Biochemist: The target is the bacterial HigA family addiction module antidote protein.

Its sequence is: MSRPPTHPGEYIEETLEELNMSARELSLVLGVPTNRITEIVRGRRGITADTALRIGRWLGTGPDVWMNLQKTWELRTAEQDHGADIERSVRPREVAEADSPVYGT

The starting minibinder is: MSDDEYEEGERSLIRFELKALRVRYELERAGGDSKSRERLFRKLLRLHRQLLEKFDEIEEEFGTDPRMEDLRELFRRVRGLFRRIINKYRR

Structure prediction before any mutation:
């Protein structure tokens, strides 16, 4: 019984708990609709670049950590949902690699 | 190591990363207030020690697992962040 990939919203929820803030209070601070924040916290909405910039400025972290968390979640989710199909239907491009016997290093 | 165990270790490391970034931000805002800087710097050192202890626990439990190399890479990145902040604010 595997847990789904960790959504970046889990970290936002934890931060709100540590700061004793509600999703509504965060939405007002960030200047975004409250449902954007609640859907992110619940794992139903991703963090866009716009949201990452807003959270990164508010919290002082910068945006990159949030974009990296979103990227990781998206890749793992896609691997779970489509990875086997992708491996079956897409072949790696042929290249001459270092140490390839064909190249005679 | 299951996916759940791997992701639990990963979450622990990311939590430390986020805490370090917040302390760095607060240090930047403290300016010349030496009392605030001392408090924040002590918090940073405490968090750094906790990171090292947490990762030692993970290594003790899973250190021979092939998946640990990805966690070691993440740990080195987070530890590097702590070391850079510590070096910047040590004086």
């Amino acid at each position: 019984m595997s847990r789904p990939p960790t959504h970046p919203g889990e970290y936002i929820e934890e931060t709100l708990e540590e700061l004793n803030m509600s999703a509504r209070e965060l939405s007002l601070v960030l200047g975004v609709p409250t449902n954007r924040i609640t859907e992110i916290v619940r794992g139903r909405r991703g963090i866009t670049a716009d949201t990452a910039l807003r959270i990164g400025r508010w919290l002082g972290t910068g945006p990159d950590v949030w974009m990296n968390l979103q990227k990781t979640w998206e890749l793992r989710t896609a691997e779970q949902d489509h990875g086997a199909d992708i491996e079956r239907s897409v072949r790696p491009r042929e290249v001459a690699e270092a140490d390839s016997p064909v190249y005679g290093t | 190591m299951s996916d759940d165990e791997y992701e639990e270790g990963e979450r622990s490391l990311i939590r430390f990363e986020l805490k370090a970034l917040r302390v760095r931000y607060e240090l930047e805002r403290a300016g010349g207030d030496s009392k605030s800087r001392e408090r924040l710097f002590r918090k940073l050192l405490r968090l750094h020690r906790q990171l090292l202890e947490k990762f030692d626990e993970i290594e003790e439990e899973f250190g021979t697992d092939p998946r640990m190399e990805d966690l070691r890479e993440l740990f080195r990145r987070v530890r590097g962040l702590f070391r850079r902040i510590i070096n910047k604010y040590r004086r």

Structural biologist: All the structures and effects we discuss are computed from predicted interfaces, not measured.

Biochemist: What does the replacement L21→I do to the binder?

Structural biologist: Predicted affinity is far lower. Leucine, in the binder's first helix, rests against target T61 and V65, whereas isoleucine keeps only T61. Binder E7 also loses a hydrogen bond to target T6. Branching close to the backbone probably fits this spot less well, so leucine stays.

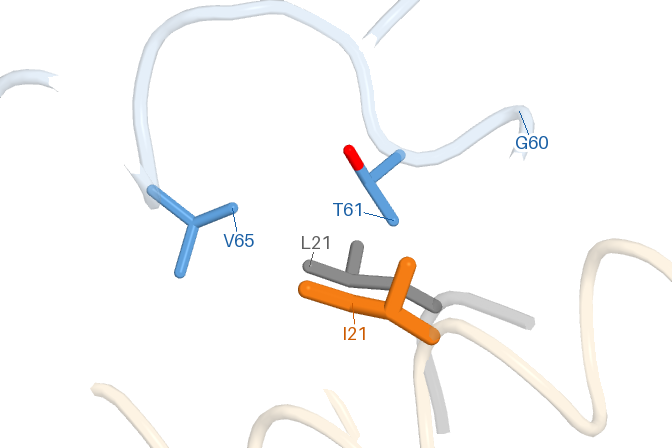
L21→I near target G60, T61 and V65, with the old side chain gray, the new one orange and target residues blue. Throughout, dashed lines are the polar contacts of just the one model drawn; the text counts only contacts that most of the models share.

Biochemist: And E10→Q, in the same helix?

Structural biologist: Computed binding goes down sharply. Binder E10 forms a salt bridge with target R76, while neutral glutamine only grazes target T72, and binder R15 comes off target Y11. Glutamate and glutamine are similar in size, which suggests that the charge matters.

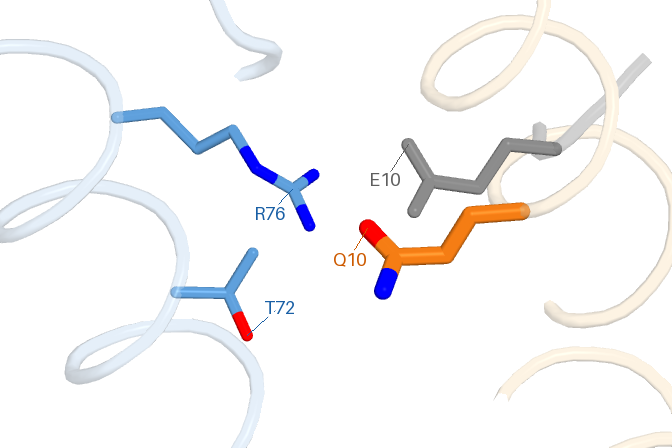
Binder E10→Q beside target T72 and R76.

Biochemist: How about I14→M with E17→W?

Structural biologist: That variant has much lower predicted affinity. Methionine keeps isoleucine's contacts with target Y11 and L69. Tryptophan lies against target L59 and T61, where glutamate only brushed V65. But the binder shifts, gaining some packing while its E10 loses target R76 and its R11 loses target T6. The added bulk may be displacing the helix.

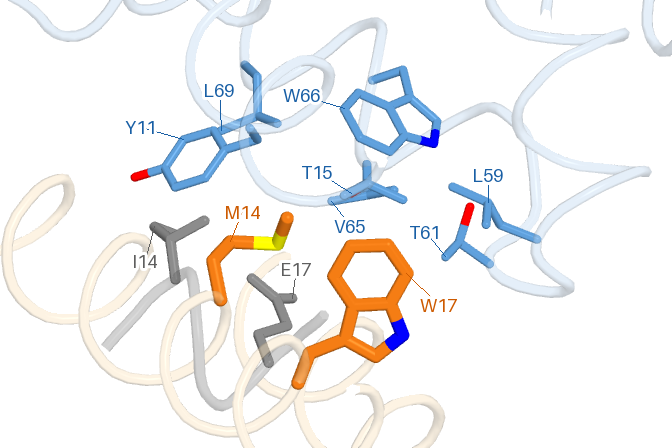
I14→M and E17→W among target Y11, L59, T61, V65 and L69.

Biochemist: What about R11→K with E38→A?

Structural biologist: Computed binding is about the same. Arginine hydrogen-bonds to target T6 but sits near the like-charged target R3. Lysine still touches T6 and pairs with target E10. Binder D4 gains a salt bridge to target R3 as binder E7 loses its bridge to R76, so the changes may cancel. Binder position 38, in the second helix, has no lasting target contact either way. Neither replacement is kept.

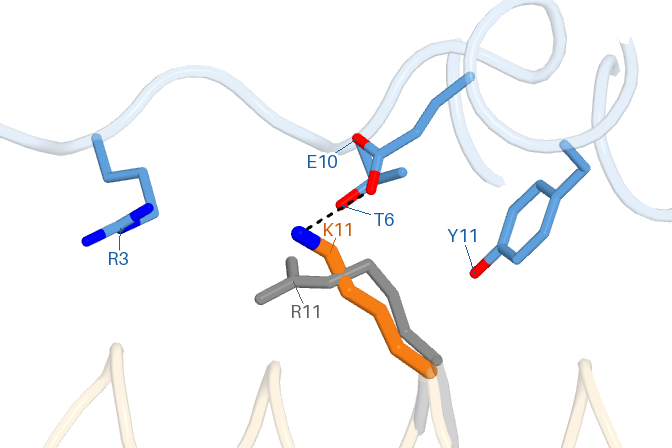
R11→K with target R3, T6, E10 and Y11.

Biochemist: And D4→M, R11→H and I14→L together?

Structural biologist: Predicted affinity is far lower. In the starting binder, D4 contacts target R3, R11 contacts R3 and T6, and I14 contacts Y11 and L69. This variant cannot be placed reliably on the target, so there are no new contacts to interpret and no single replacement to blame.

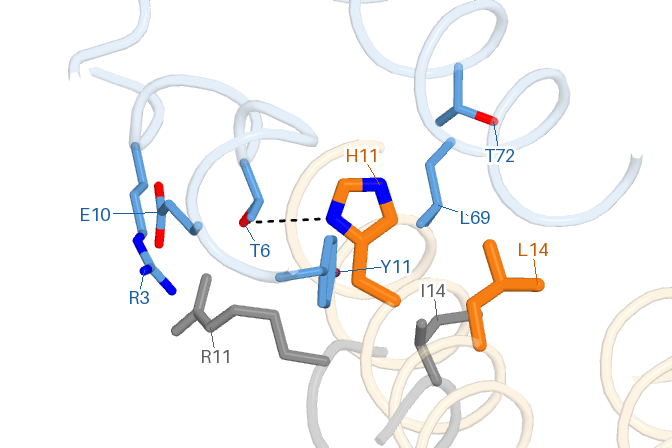
R11→H and I14→L with target R3, T6, Y11 and L69.

Biochemist: What does R11→K do alone?

Structural biologist: It leaves computed binding essentially unchanged. Lysine again exchanges a hydrogen bond to target T6 for a salt bridge with target E10. Binder E7 meanwhile loses its links to target T6 and R76, perhaps offsetting the gain. The starting sequence remains the best design so far.

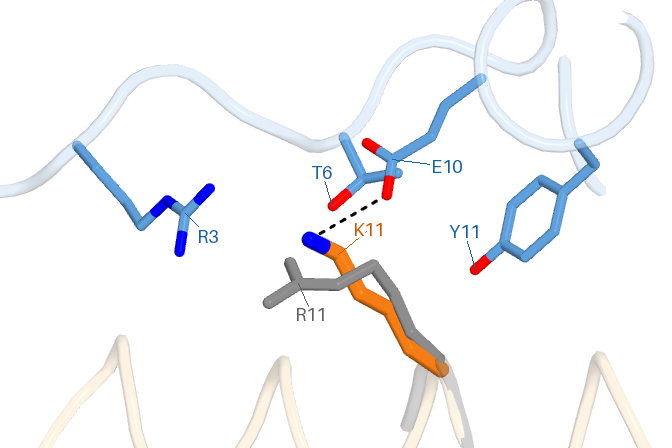
R11→K alone, near target R3, T6, E10 and Y11.

Biochemist: What happens with R11→I and L18→I?

Structural biologist: Computed binding goes down. Binder I11 lies against target T6 and Y11, but lacks arginine's charge and its hydrogen bond to T6. Binder I18 touches target Y11, V65 and W66, just as leucine does. Lost polar chemistry is a plausible cause, though the replacements are not separated here.

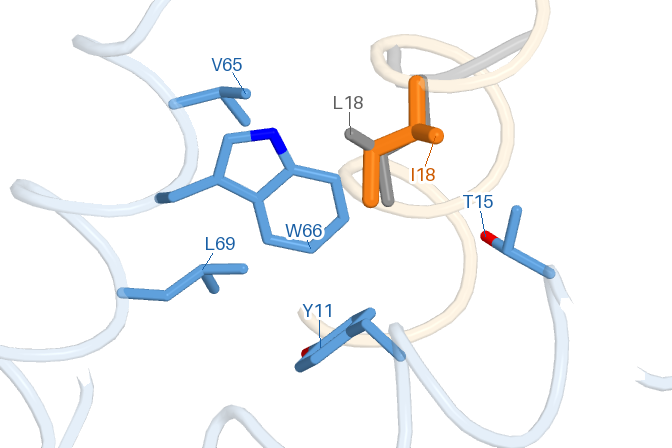
L18→I among target Y11, T15, V65, W66 and L69.

Biochemist: And E17→D with K19→D?

Structural biologist: Predicted affinity is much lower. Either acid at binder position 17 only skims target V65, and position 19 loses a faint contact with target E18. Binder E7 also loses its hydrogen bonding to target T6. An aspartate near E18 could be repelled, but the contacts do not really explain so large a drop.

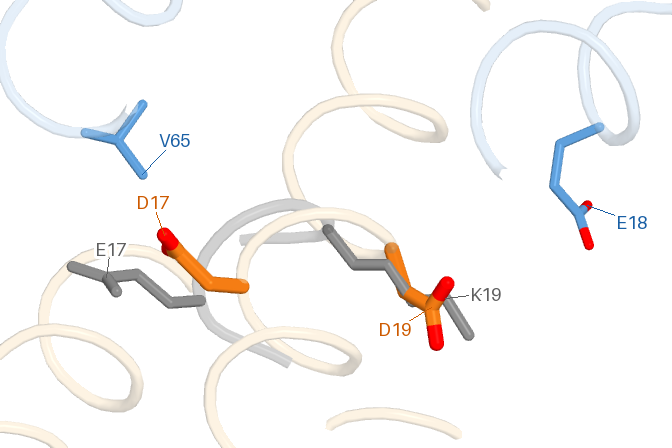
E17→D and K19→D near target E18 and V65.

Biochemist: How does R15→S fare?

Structural biologist: Computed binding holds roughly steady. Arginine leans on target Y11 and E14 and forms a salt bridge with E14. Serine simply hydrogen-bonds to E14, which appears to be enough, but the replacement is not carried forward.

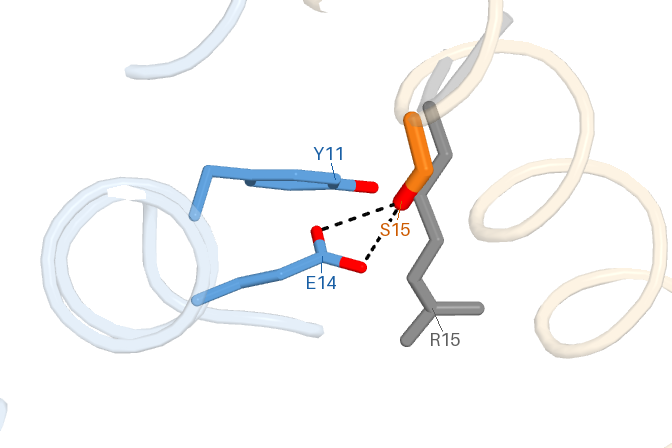
R15→S beside target Y11 and E14.

Biochemist: What about combining R11→K, I14→V and L18→I?

Structural biologist: Predicted affinity is higher, making this the best design so far, and all three carry forward. Binder K11 pairs with target E10, the smaller V14 still reaches target Y11 and L69, and I18 keeps target Y11 and W66 while letting go of V65. Binder D4 and E8 gain salt bridges to target R3. The reshaped hydrophobic face may seat the helix better, but the credit belongs to the combination.

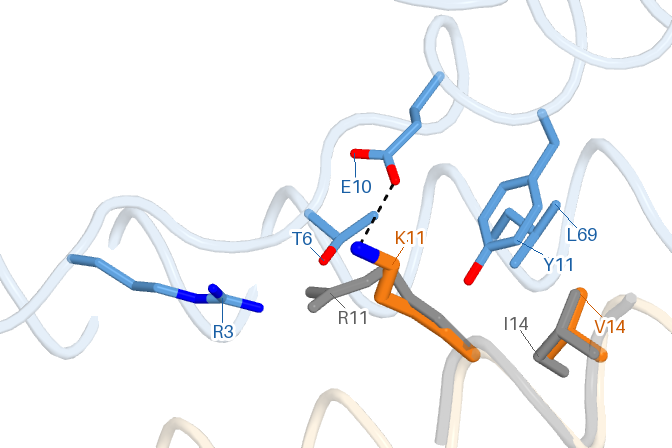
R11→K and I14→V with target R3, T6, E10, Y11 and L69.

Biochemist: From that design, what do D4→M, R15→T and R22→S do?

Structural biologist: Computed binding goes down steeply. Each removes charge pairing: binder D4 with target R3, R15 with target E10 and E14, and R22 with target E18. Methionine still touches R3, but threonine and serine hardly reach the target. Binder K11 leaves target T6 and picks up E14, which apparently cannot compensate.

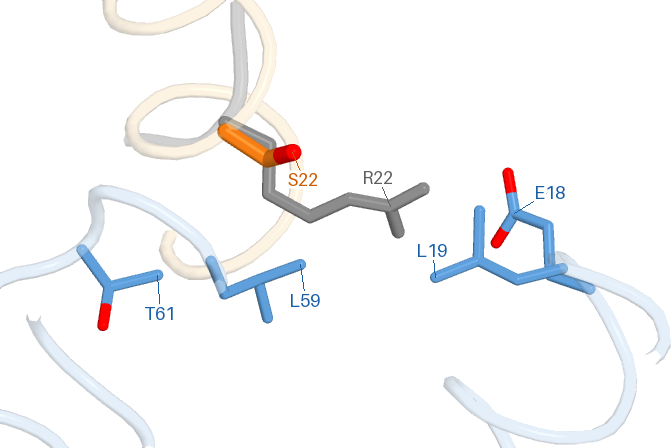
R22→S near target E18, L19, L59 and T61.

Biochemist: And K11→E, E17→K and R22→Q?

Structural biologist: This variant's predicted affinity is lower. Binder E11 gives up lysine's salt bridge to target E10, instead pairing with target R3 and hydrogen-bonding to T6. Binder K17 loses glutamate's contact with target V65, and Q22 makes only glancing contacts in place of the bridge to target E18. With binder D4 also losing its bridge to R3 and V14 leaving target Y11, the losses seem to outweigh the gains.

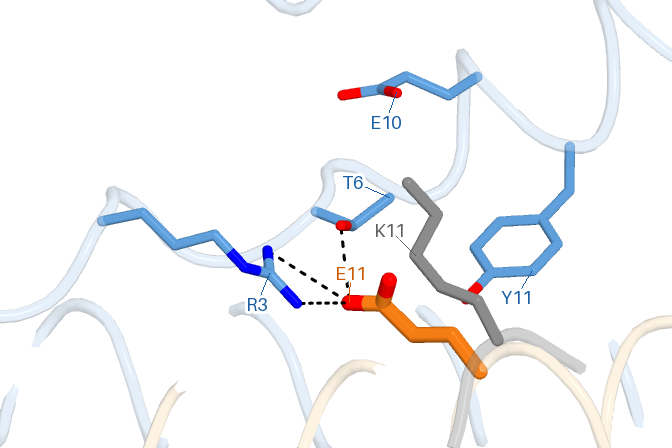
K11→E among target R3, T6, E10 and Y11.

Biochemist: What comes of the charge reversal E7→R?

Structural biologist: Computed binding goes up, and R7 is kept. Glutamate hydrogen-bonds to target T6 and pairs with R76. Arginine still bonds to T6, but lies along target P4 and pairs with target E10. Binder D3 now touches P4, and binder Y6 touches target R3 and P4, although binder D4 and E8 lose their bridges to R3. Arginine probably suits the site because its long stem can cover proline while its tip reaches an acid.

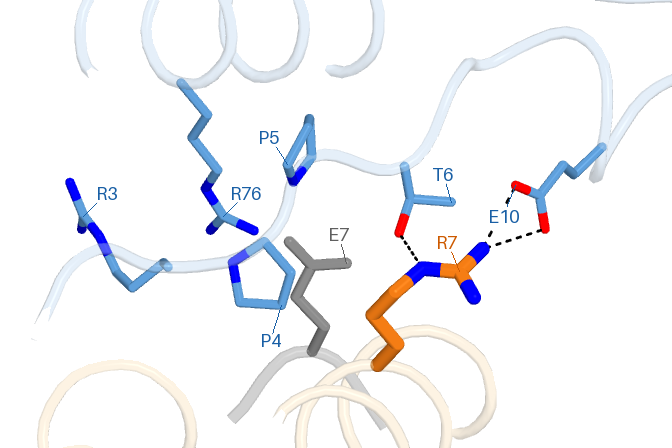
E7→R with target R3, P4, P5, T6, E10 and R76.

Biochemist: How about K11→M on that background?

Structural biologist: Predicted affinity is lower. Methionine preserves lysine's packing against target T6 and Y11, but cannot make its salt bridges to target E10 and E14. Binder D3 and Y6 also come away from the target's N-terminal loop. With a side chain of similar shape in place, the result points to the value of positive charge here.

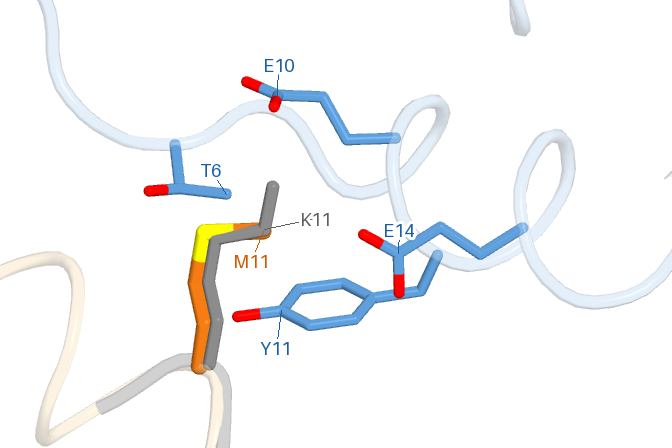
K11→M beside target T6, E10, Y11 and E14.

Biochemist: And R15→S together with Y25→G?

Structural biologist: The pair gives higher predicted affinity, so both join the best design so far. Serine replaces the salt bridge to target E14 with a hydrogen bond, and glycine scarcely meets target G60, where tyrosine rested. Binder R7 gains a hydrogen bond to the backbone of target P5, and R22 reaches target T61, while K11 loses target E14 and E17 loses target V65. Less bulk may let the helix settle differently. R15→S alone was neutral, but in another background, so glycine cannot take sole credit.

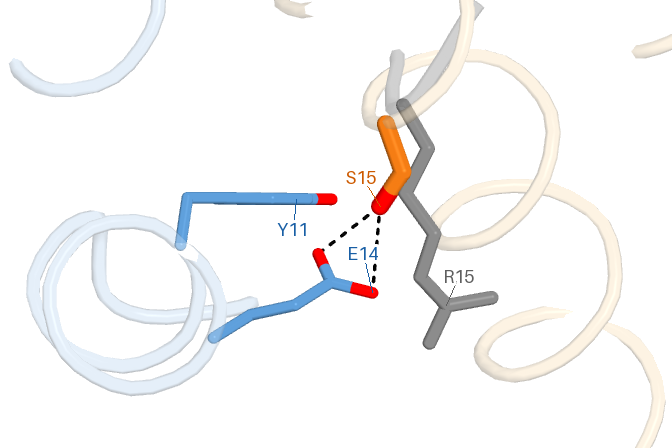
R15→S next to target Y11 and E14.

Biochemist: What do K11→F, K19→R and G25→N give?

Structural biologist: Computed binding goes down. Binder R19 pairs with target E14 and E18, where lysine only brushed E18, and N25 makes fuller contact with target G60. However, F11 covers lysine's patch without the salt bridge to target E10, and binder D3 and Y6 leave the target's N-terminal loop. The resemblance to K11→M suggests that losing lysine contributes.

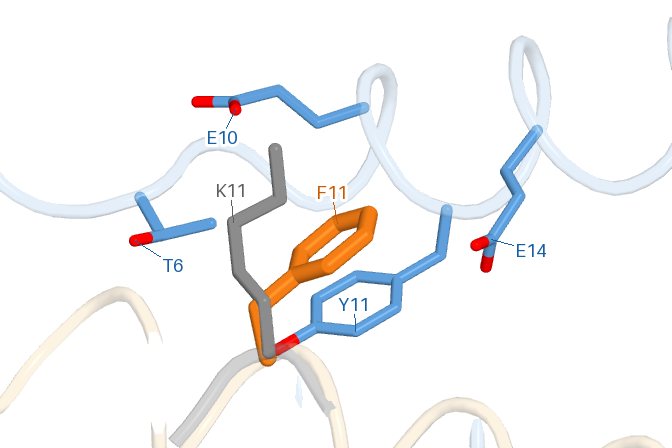
K11→F among target T6, E10, Y11 and E14.

Biochemist: And Y6→F?

Structural biologist: Predicted affinity is lower, so tyrosine stays. It rests on target R3 and P4, whereas phenylalanine only grazes target R76. Binder D3 and R7 lose P4, and R7 loses its bond to the target P5 backbone. The hydroxyl may help hold this arrangement, although no hydrogen bond from it to the target is evident.

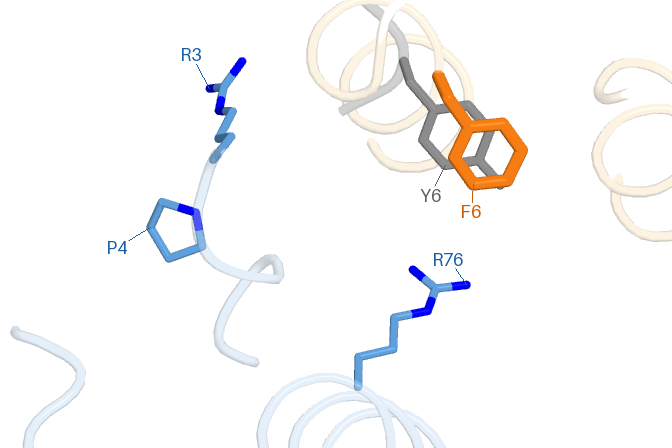
Y6→F near target R3, P4 and R76.

Biochemist: Which design is best overall?

Structural biologist: The one carrying E7→R, R11→K, I14→V, R15→S, L18→I and Y25→G. Its predicted affinity is far higher than the starting design's, and its interface is modelled with confidence.

Its sequence is: MSDDEYREGEKSLVSFEIKALRVRGELERAGGDSKSRERLFRKLLRLHRQLLEKFDEIEEEFGTDPRMEDLRELFRRVRGLFRRIINKYRR

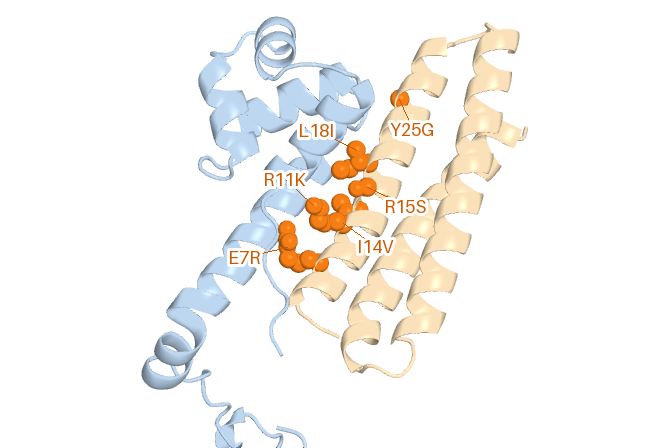
The whole final complex, with the target pale blue, the binder pale orange and side chains that differ from the start as orange spheres.

Biochemist: So what does this target want from a binder?

Structural biologist: The predictions favor a helix with a compact hydrophobic face flanked by matched charges. Binder V14, I18 and L21 cover target Y11, L69, W66, V65 and T61. Around them, the favored residues are an acid at binder position 10 for target R76, and positive side chains at 7 and 11 for target E10. Binder R22 pairs with target E18, though its contribution is never isolated.

The target's N-terminal loop is held by binder D3, Y6 and R7. From the binder's third helix, R67 also contacts target M1 and S2, and D70 pairs with target R3, but no variant tests those positions. Small residues suffice at binder positions 15 and 25.

The predictions argue against neutralizing binder position 10 or 11, putting isoleucine at 21, or removing the hydroxyl of Y6. Less certainly, since these come only in combinations, they also disfavor a bulky residue at 17 and the loss of arginine at 22.